# Reshaping a minibinder against NinG

A cysteine in a loop of the NinG protein, our target, meets the binder main chain to main chain through a hydrogen bond. Beside that loop runs a helix bearing both aliphatic and acidic side chains. Every structure and every change in binding here is a prediction, not a measurement.

The target sequence: MKTCKHCATPFTPQRPLQAVCSPRCAGRYVKAAKKAEAVQTRERKAALKRIPDLIREAQTAFNAFVRERDRDQPCICCGHPLGAQDASASTGGAFDCGHYRSTGSASHLRFDERNAHGQRKVCNRYGAGRAVDYRIGLIDRIGLDAVEALESDNTPRKWQRDELIAIKAEYVEKLKQLKKETA

The starting 71-residue minibinder: MPRVEDPRRQEELYRETRRAFAASGDPEARLLAAILAQVPEPEERFYRAYRYLKYLAGRMPRARELLALFR

That cysteine is NinG Cys78, and its partner is Arg48 on the binder's third helix, which supplies most of the interface. On the target's helix, Ile136 sits among binder residues Leu32, Arg51, Tyr52 and Tyr55. All replacements are in the binder, and each design is built on the best so far, the parent.

## Design 1: p.Met1Leu and p.Tyr55Leu

The N-terminal Met1 rests on NinG Pro74 and Pro81, while Tyr55 covers NinG Ile136. Grafting both leucines onto the parent loosens its predicted grip, so neither is kept. The variant has no reliable placement. Leucine may be too short at either site, but the two effects cannot be separated.

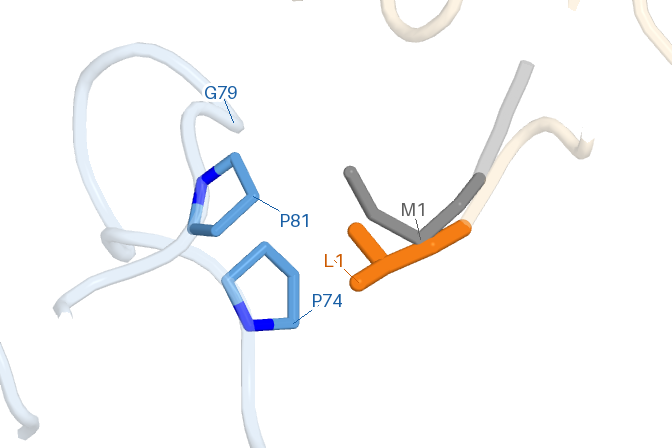
The p.Met1Leu replacement, with the old side chain gray, the new one orange, and target Pro74, Gly79 and Pro81 blue. Throughout, dashed lines are the polar contacts of just the one model drawn; only those that persist from model to model count as bonds in the text.

## Design 2: p.Val4Thr

Val4, in the opening loop, makes no lasting contact with NinG. The computed affinity with threonine roughly equals that of the parent, which stays. Threonine finds no partner either, so its hydroxyl probably matters little here.

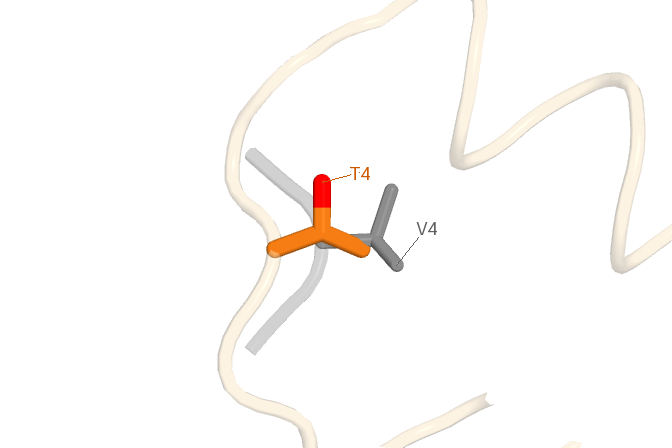
The p.Val4Thr replacement, with no target residue near enough to draw.

## Design 3: p.Glu44Phe

Glu44, on helix 3, lies against NinG Cys78 and forms a salt bridge with NinG Arg120. Phenylalanine compromises predicted affinity and is dropped. No convincing binding mode emerges; a bulky, nonpolar ring may suit this partly polar spot poorly.

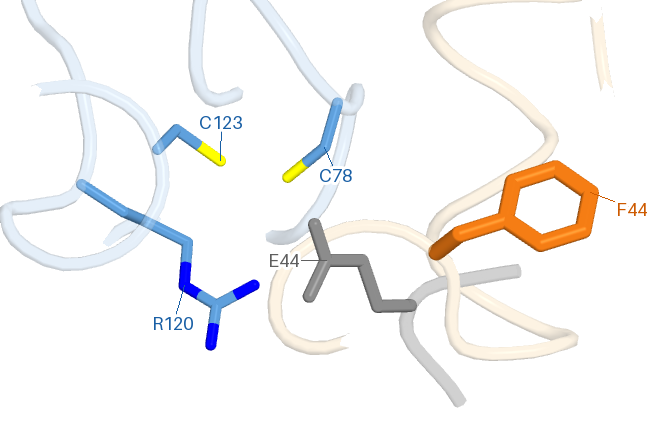
The p.Glu44Phe replacement laid onto the parent's pose, beside target Cys78, Arg120 and Cys123.

## Design 4: p.Lys54Arg

Further along helix 3, Lys54 pairs with NinG Asp140. With arginine, the affinity prediction is an improvement, and this design becomes the parent.

The salt bridge persists, and the broad guanidinium may engage the carboxylate better than an amine does. Elsewhere, binder Arg51 trades its hydrogen bond to the NinG Cys75 backbone for contact with NinG Cys78, while binder Met1 and Glu44 let go of target Pro74 and Cys78, respectively.

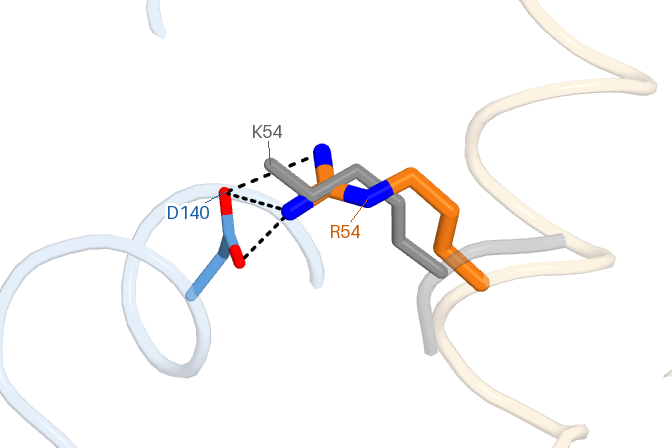
The p.Lys54Arg replacement beside target Asp140.

## Design 5: p.Glu44Asp and p.Tyr52Lys

Glu44 now hydrogen-bonds to NinG His80 while pairing with NinG Arg120. Tyr52, also on helix 3, lies over NinG Asp133 and Ile136 and hydrogen-bonds to the aspartate. Set against the parent, this variant comes out far behind in modelled affinity and is discarded.

Its position on the target is uncertain. Aspartate shortens the reach of the acid and lysine gives up a ring, and either could be costly.

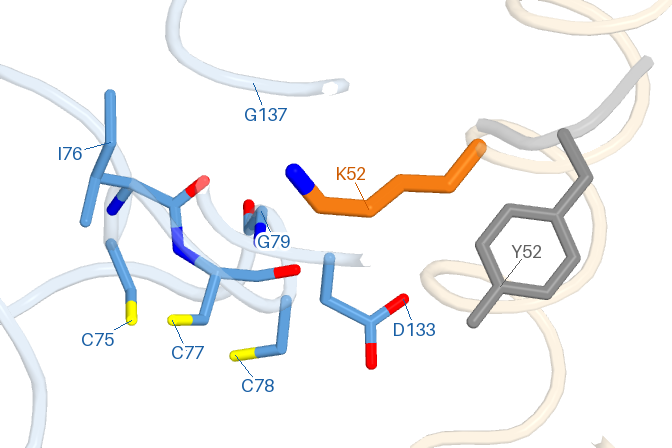
The p.Tyr52Lys replacement on the parent's pose, with target Asp133, Gly137 and the Cys75 to Gly79 loop.

## Design 6: p.Glu44Arg and p.Tyr47Leu

Glu44 and Tyr47, a helical turn apart, both touch NinG His80, and the glutamate also pairs with NinG Arg120. The bottom line is much poorer predicted binding, and the parent stands. There is no dependable complex to inspect, but the new arginine might repel NinG Arg120, and leucine might cover the target loop less well than tyrosine.

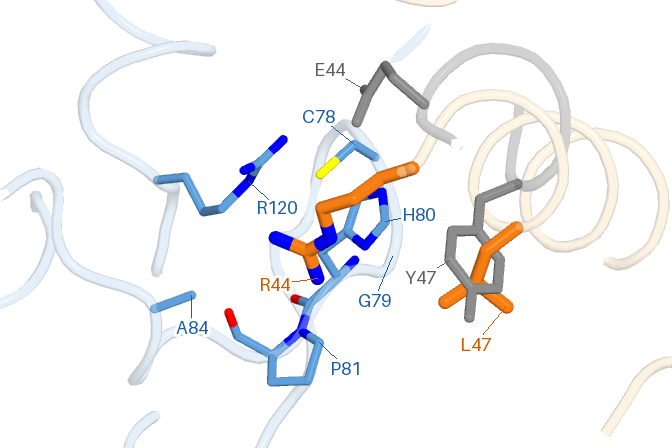
The p.Glu44Arg and p.Tyr47Leu replacements on the parent's pose, near target Cys78, His80, Pro81 and Arg120.

## Design 7: p.Glu44Gln and p.Tyr52Arg

An amide replaces the acid facing NinG His80 and Arg120, and arginine replaces the ring over NinG Asp133 and Ile136. Grafting these onto the parent greatly loosens its computed grip, and the pair is dropped. The variant cannot be placed with confidence. Arginine could in principle pair with the target's aspartate, but may not make up for lost aromatic packing; this design alone cannot assign the blame.

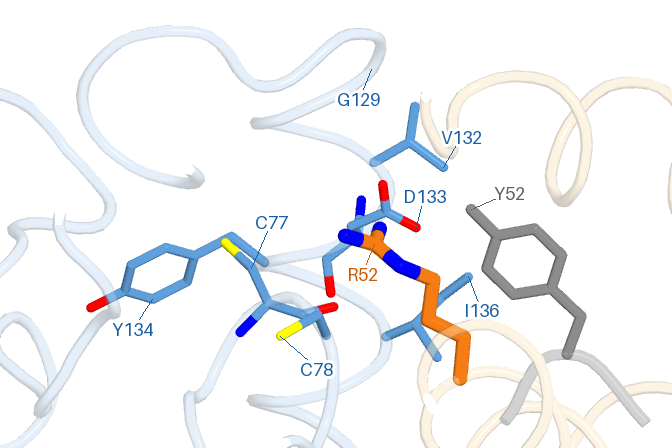
The p.Tyr52Arg replacement on the parent's pose, near target Cys78, Val132, Asp133 and Ile136.

## Design 8: p.Thr17Ala

Thr17 sits on helix 1 with no regular partner on NinG. The predicted affinity conferred by alanine about matches that of the parent, which is retained. Ala17 also stays off the target. The contacts of binder Met1, Glu44 and Arg51 that shifted in design 4 revert, suggesting that they count for little.

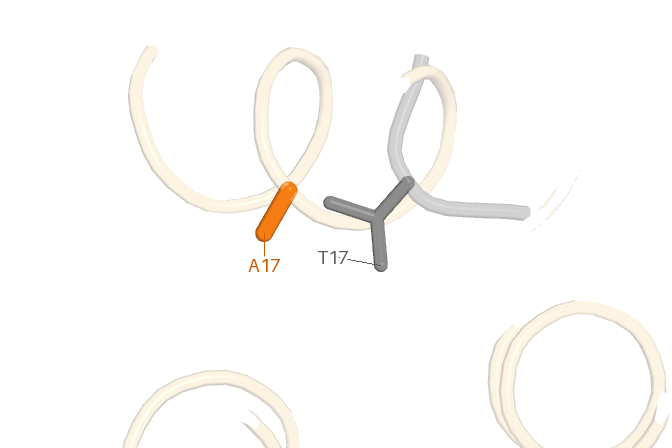
The p.Thr17Ala replacement, with no target residue within drawing range.

## Design 9: p.Gln10Arg and p.Glu44Gln

Gln10, on helix 1, has no stable target contact, whereas Glu44 engages NinG His80 and Arg120. Together the replacements boost predicted affinity, giving a new parent.

Arg10 remains unengaged and Gln44 settles against NinG Cys78. Binder Glu41 takes over the salt bridge to NinG Arg120, binder Ile35 reaches NinG Gly129, and binder Arg51 leaves NinG Cys78 to regain its bond to the Cys75 backbone. This reshuffling may explain the gain, though neither replacement is tested alone. Since Gln44 is tolerated here, p.Tyr52Arg becomes the likelier culprit in design 7.

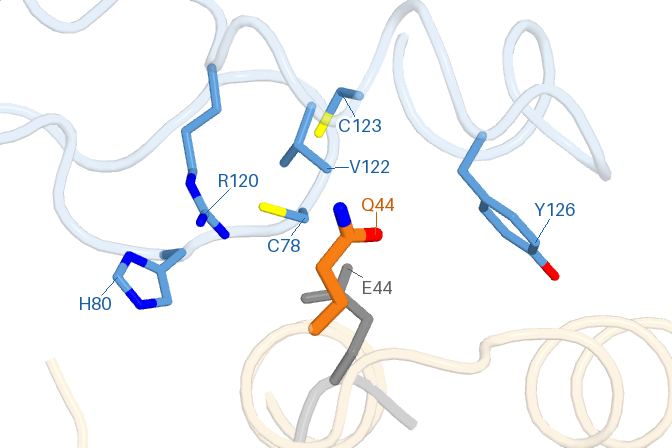
The p.Glu44Gln replacement among target Cys78, His80, Arg120 and their neighbours.

## Design 10: p.Glu41Leu

Glu41, in the loop before helix 3, holds that salt bridge to NinG Arg120. The leucine variant comes out far behind the parent in expected affinity and is set aside. It yields no trustworthy pose, but leucine cannot pair with arginine, so the lost charge is the natural explanation.

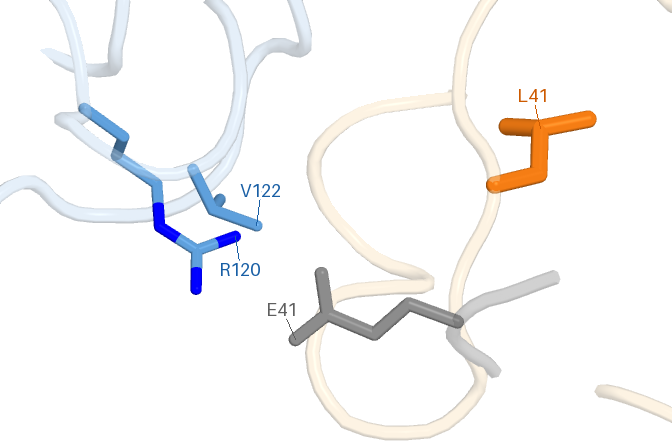
The p.Glu41Leu replacement on the parent's pose, beside target Arg120 and Val122.

## Design 11: p.Gln44Arg and p.Tyr55Phe

Gln44 contacts NinG Cys78, and Tyr55 leans on NinG Ile136. The upshot is much weaker modelled binding, so the parent stays. The docking is unresolved. Phenylalanine keeps the ring, which makes a positive charge near NinG Arg120 the suspect, as in design 6, although the missing hydroxyl could also matter.

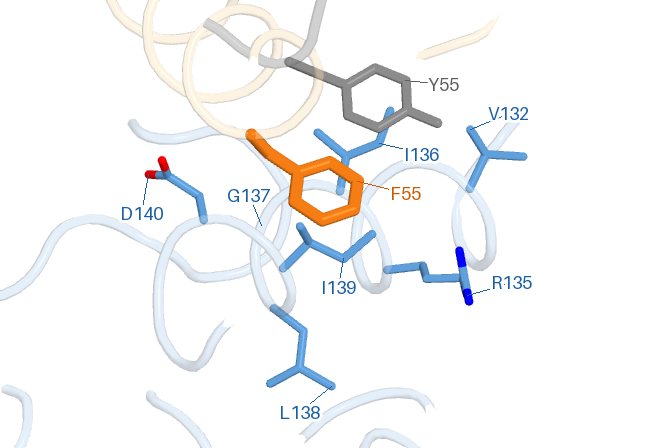
The p.Tyr55Phe replacement on the parent's pose, near target Val132, Ile136, Ile139 and Asp140.

## Design 12: p.Gln38Leu

Gln38, on helix 2, has no persistent hold on NinG. Grafting leucine here leaves the predicted grip essentially unchanged, and it is not carried forward. Leu38 does touch NinG Ala128, but so small a peripheral contact apparently adds little.

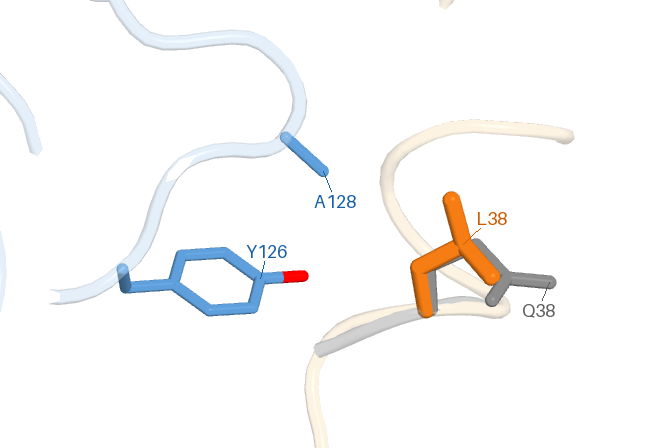
The p.Gln38Leu replacement beside target Tyr126 and Ala128.

## Design 13: p.Tyr47Ala and p.Tyr52Trp

Tyr47 spans NinG Gly79, His80 and Pro81, while Tyr52 bridges NinG Asp133 and Ile136. The computed affinity of this pair trails far behind the parent's, and both are rejected. No clear bound arrangement is found. Alanine removes a ring, and tryptophan adds bulk while losing the hydroxyl, so either or both may be responsible.

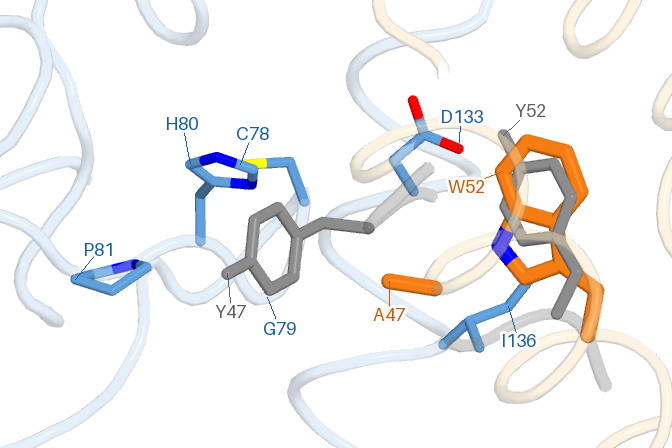
The p.Tyr47Ala and p.Tyr52Trp replacements with target Cys78 to Pro81, Asp133 and Ile136.

## Design 14: p.Pro40Glu

Pro40, in the loop between helices 2 and 3, sits against NinG Tyr126. Glutamate spares predicted affinity without improving it, so the parent is unchanged. The tyrosine contact disappears, as does that between binder Ile35 and NinG Gly129, implying that both are dispensable.

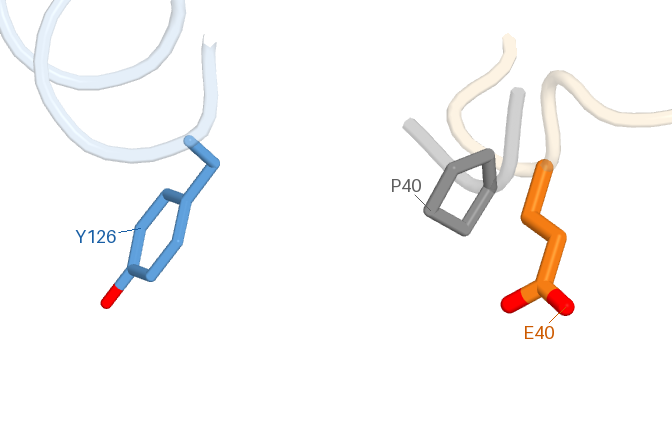
The p.Pro40Glu replacement beside target Tyr126.

## Design 15: p.Thr17Ala and p.Val39Thr

Neither Thr17 on helix 1 nor Val39 in the loop after helix 2 consistently touches NinG. Set against the parent, the variant comes out far ahead in predicted affinity and takes its place.

The contacts do not explain this: neither new residue engages the target, and binder Ile35 and Tyr52 lose packing against NinG Gly129 and Asp133, respectively. Ala17 alone was neutral on an earlier parent, which points tentatively to Thr39 or the combination, perhaps acting through the binder's own conformation.

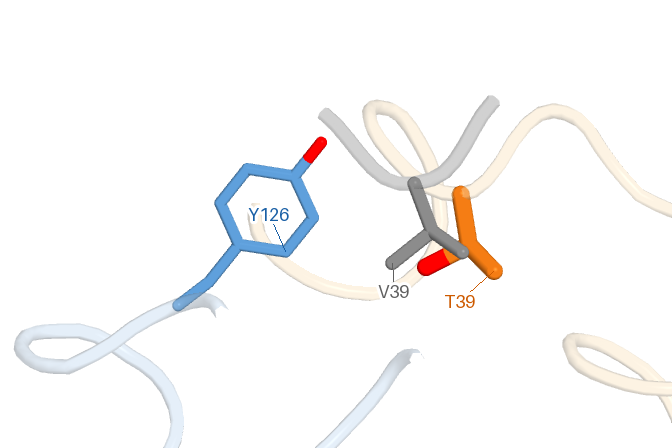
The p.Val39Thr replacement with target Tyr126.

## Design 16: p.Gln44Ser and p.Arg71Glu

Gln44 lies on NinG Cys78, and the C-terminal Arg71 has no settled target contact. The net result is poorer predicted binding, and neither is adopted.

Ser44 only grazes NinG Cys78, His80 and Arg120, and Glu71 stays free. Binder Ile35, Glu43 and Arg48 gain packing on target Gly129, His80 and Asp133, respectively, evidently without compensating. Serine may be too short, though the terminal charge reversal could contribute.

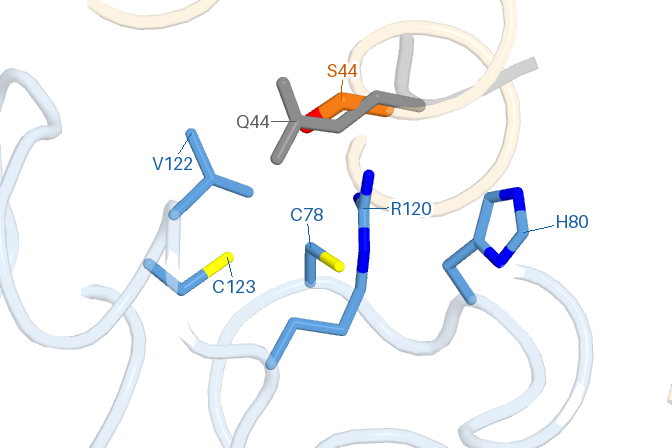
The p.Gln44Ser replacement near target Cys78, His80 and Arg120.

## Design 17: p.Arg51Ile and p.Arg54Trp

Arg51 hydrogen-bonds to the backbone of NinG Cys75 and Ile76 and lies over NinG Ile136 and Gly137, close to the target's like-charged Arg141. Arg54 pairs with NinG Asp140. Grafting on the two hydrophobic residues sharply loosens the modelled grip, and the parent remains.

The binder shifts, with Ile51 on NinG Asp133 and Ile136, and Trp54 on NinG Ile136, Ile139 and Asp140. Other contacts form, but binder Met1, Leu32 and Tyr47 lose target Pro81, Ile136 and His80, respectively. The new packing probably cannot replace the directional bonds that held the helix in register.

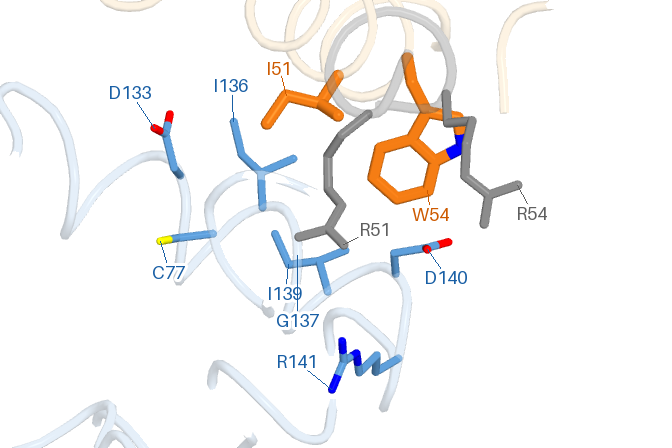
The p.Arg51Ile and p.Arg54Trp replacements near target Asp133, Ile136, Ile139 and Asp140.

## What NinG asks of a binder

The best overall is design 15, which carries p.Gln10Arg, p.Thr17Ala, p.Val39Thr, p.Glu44Gln and p.Lys54Arg. It has a confidently modelled interface and is predicted to bind far better than the start.

Its sequence: MPRVEDPRRREELYREARRAFAASGDPEARLLAAILAQTPEPEQRFYRAYRYLRYLAGRMPRARELLALFR

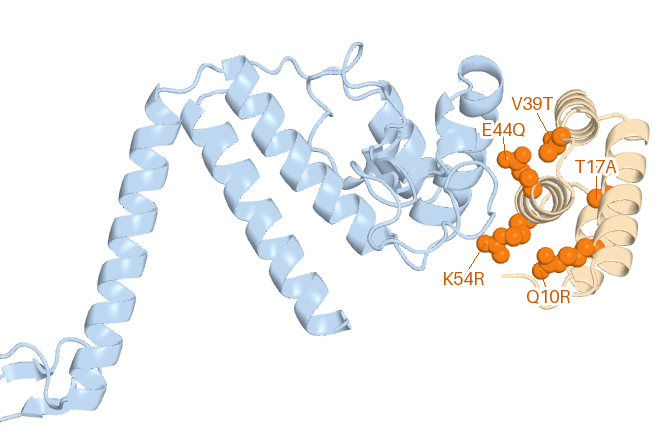
The whole final complex, with the target pale blue, the binder pale orange and side chains that differ from the start as orange spheres.

The predictions favor a helix that ties the target's cysteine loop to the surface around its Ile136. Binder Arg48, never varied, bonds to the NinG Cys78 backbone and pairs with NinG Asp133. Arginine at binder position 51 reaches the loop's backbone, and arginine at 54 is preferred to lysine opposite NinG Asp140. Binder Met1 and Tyr47 cover the loop, while Leu32, Ile35, Tyr52 and Tyr55 cover the patch formed by NinG Val132 and Ile136, with Tyr52 also hydrogen-bonding to NinG Asp133.

Near NinG Arg120, the models favor glutamine at binder position 44, introduced alongside Arg10, and glutamate over leucine at 41, although that salt bridge is not a steady feature of the final complex. Thr39 with Ala17 is worth keeping despite making no direct contact. The predictions argue against phenylalanine at 44 and, on evidence from paired replacements only, against arginine or shorter side chains there, against replacing the interface tyrosines, and against trading the arginines at 51 and 54 for hydrophobic residues.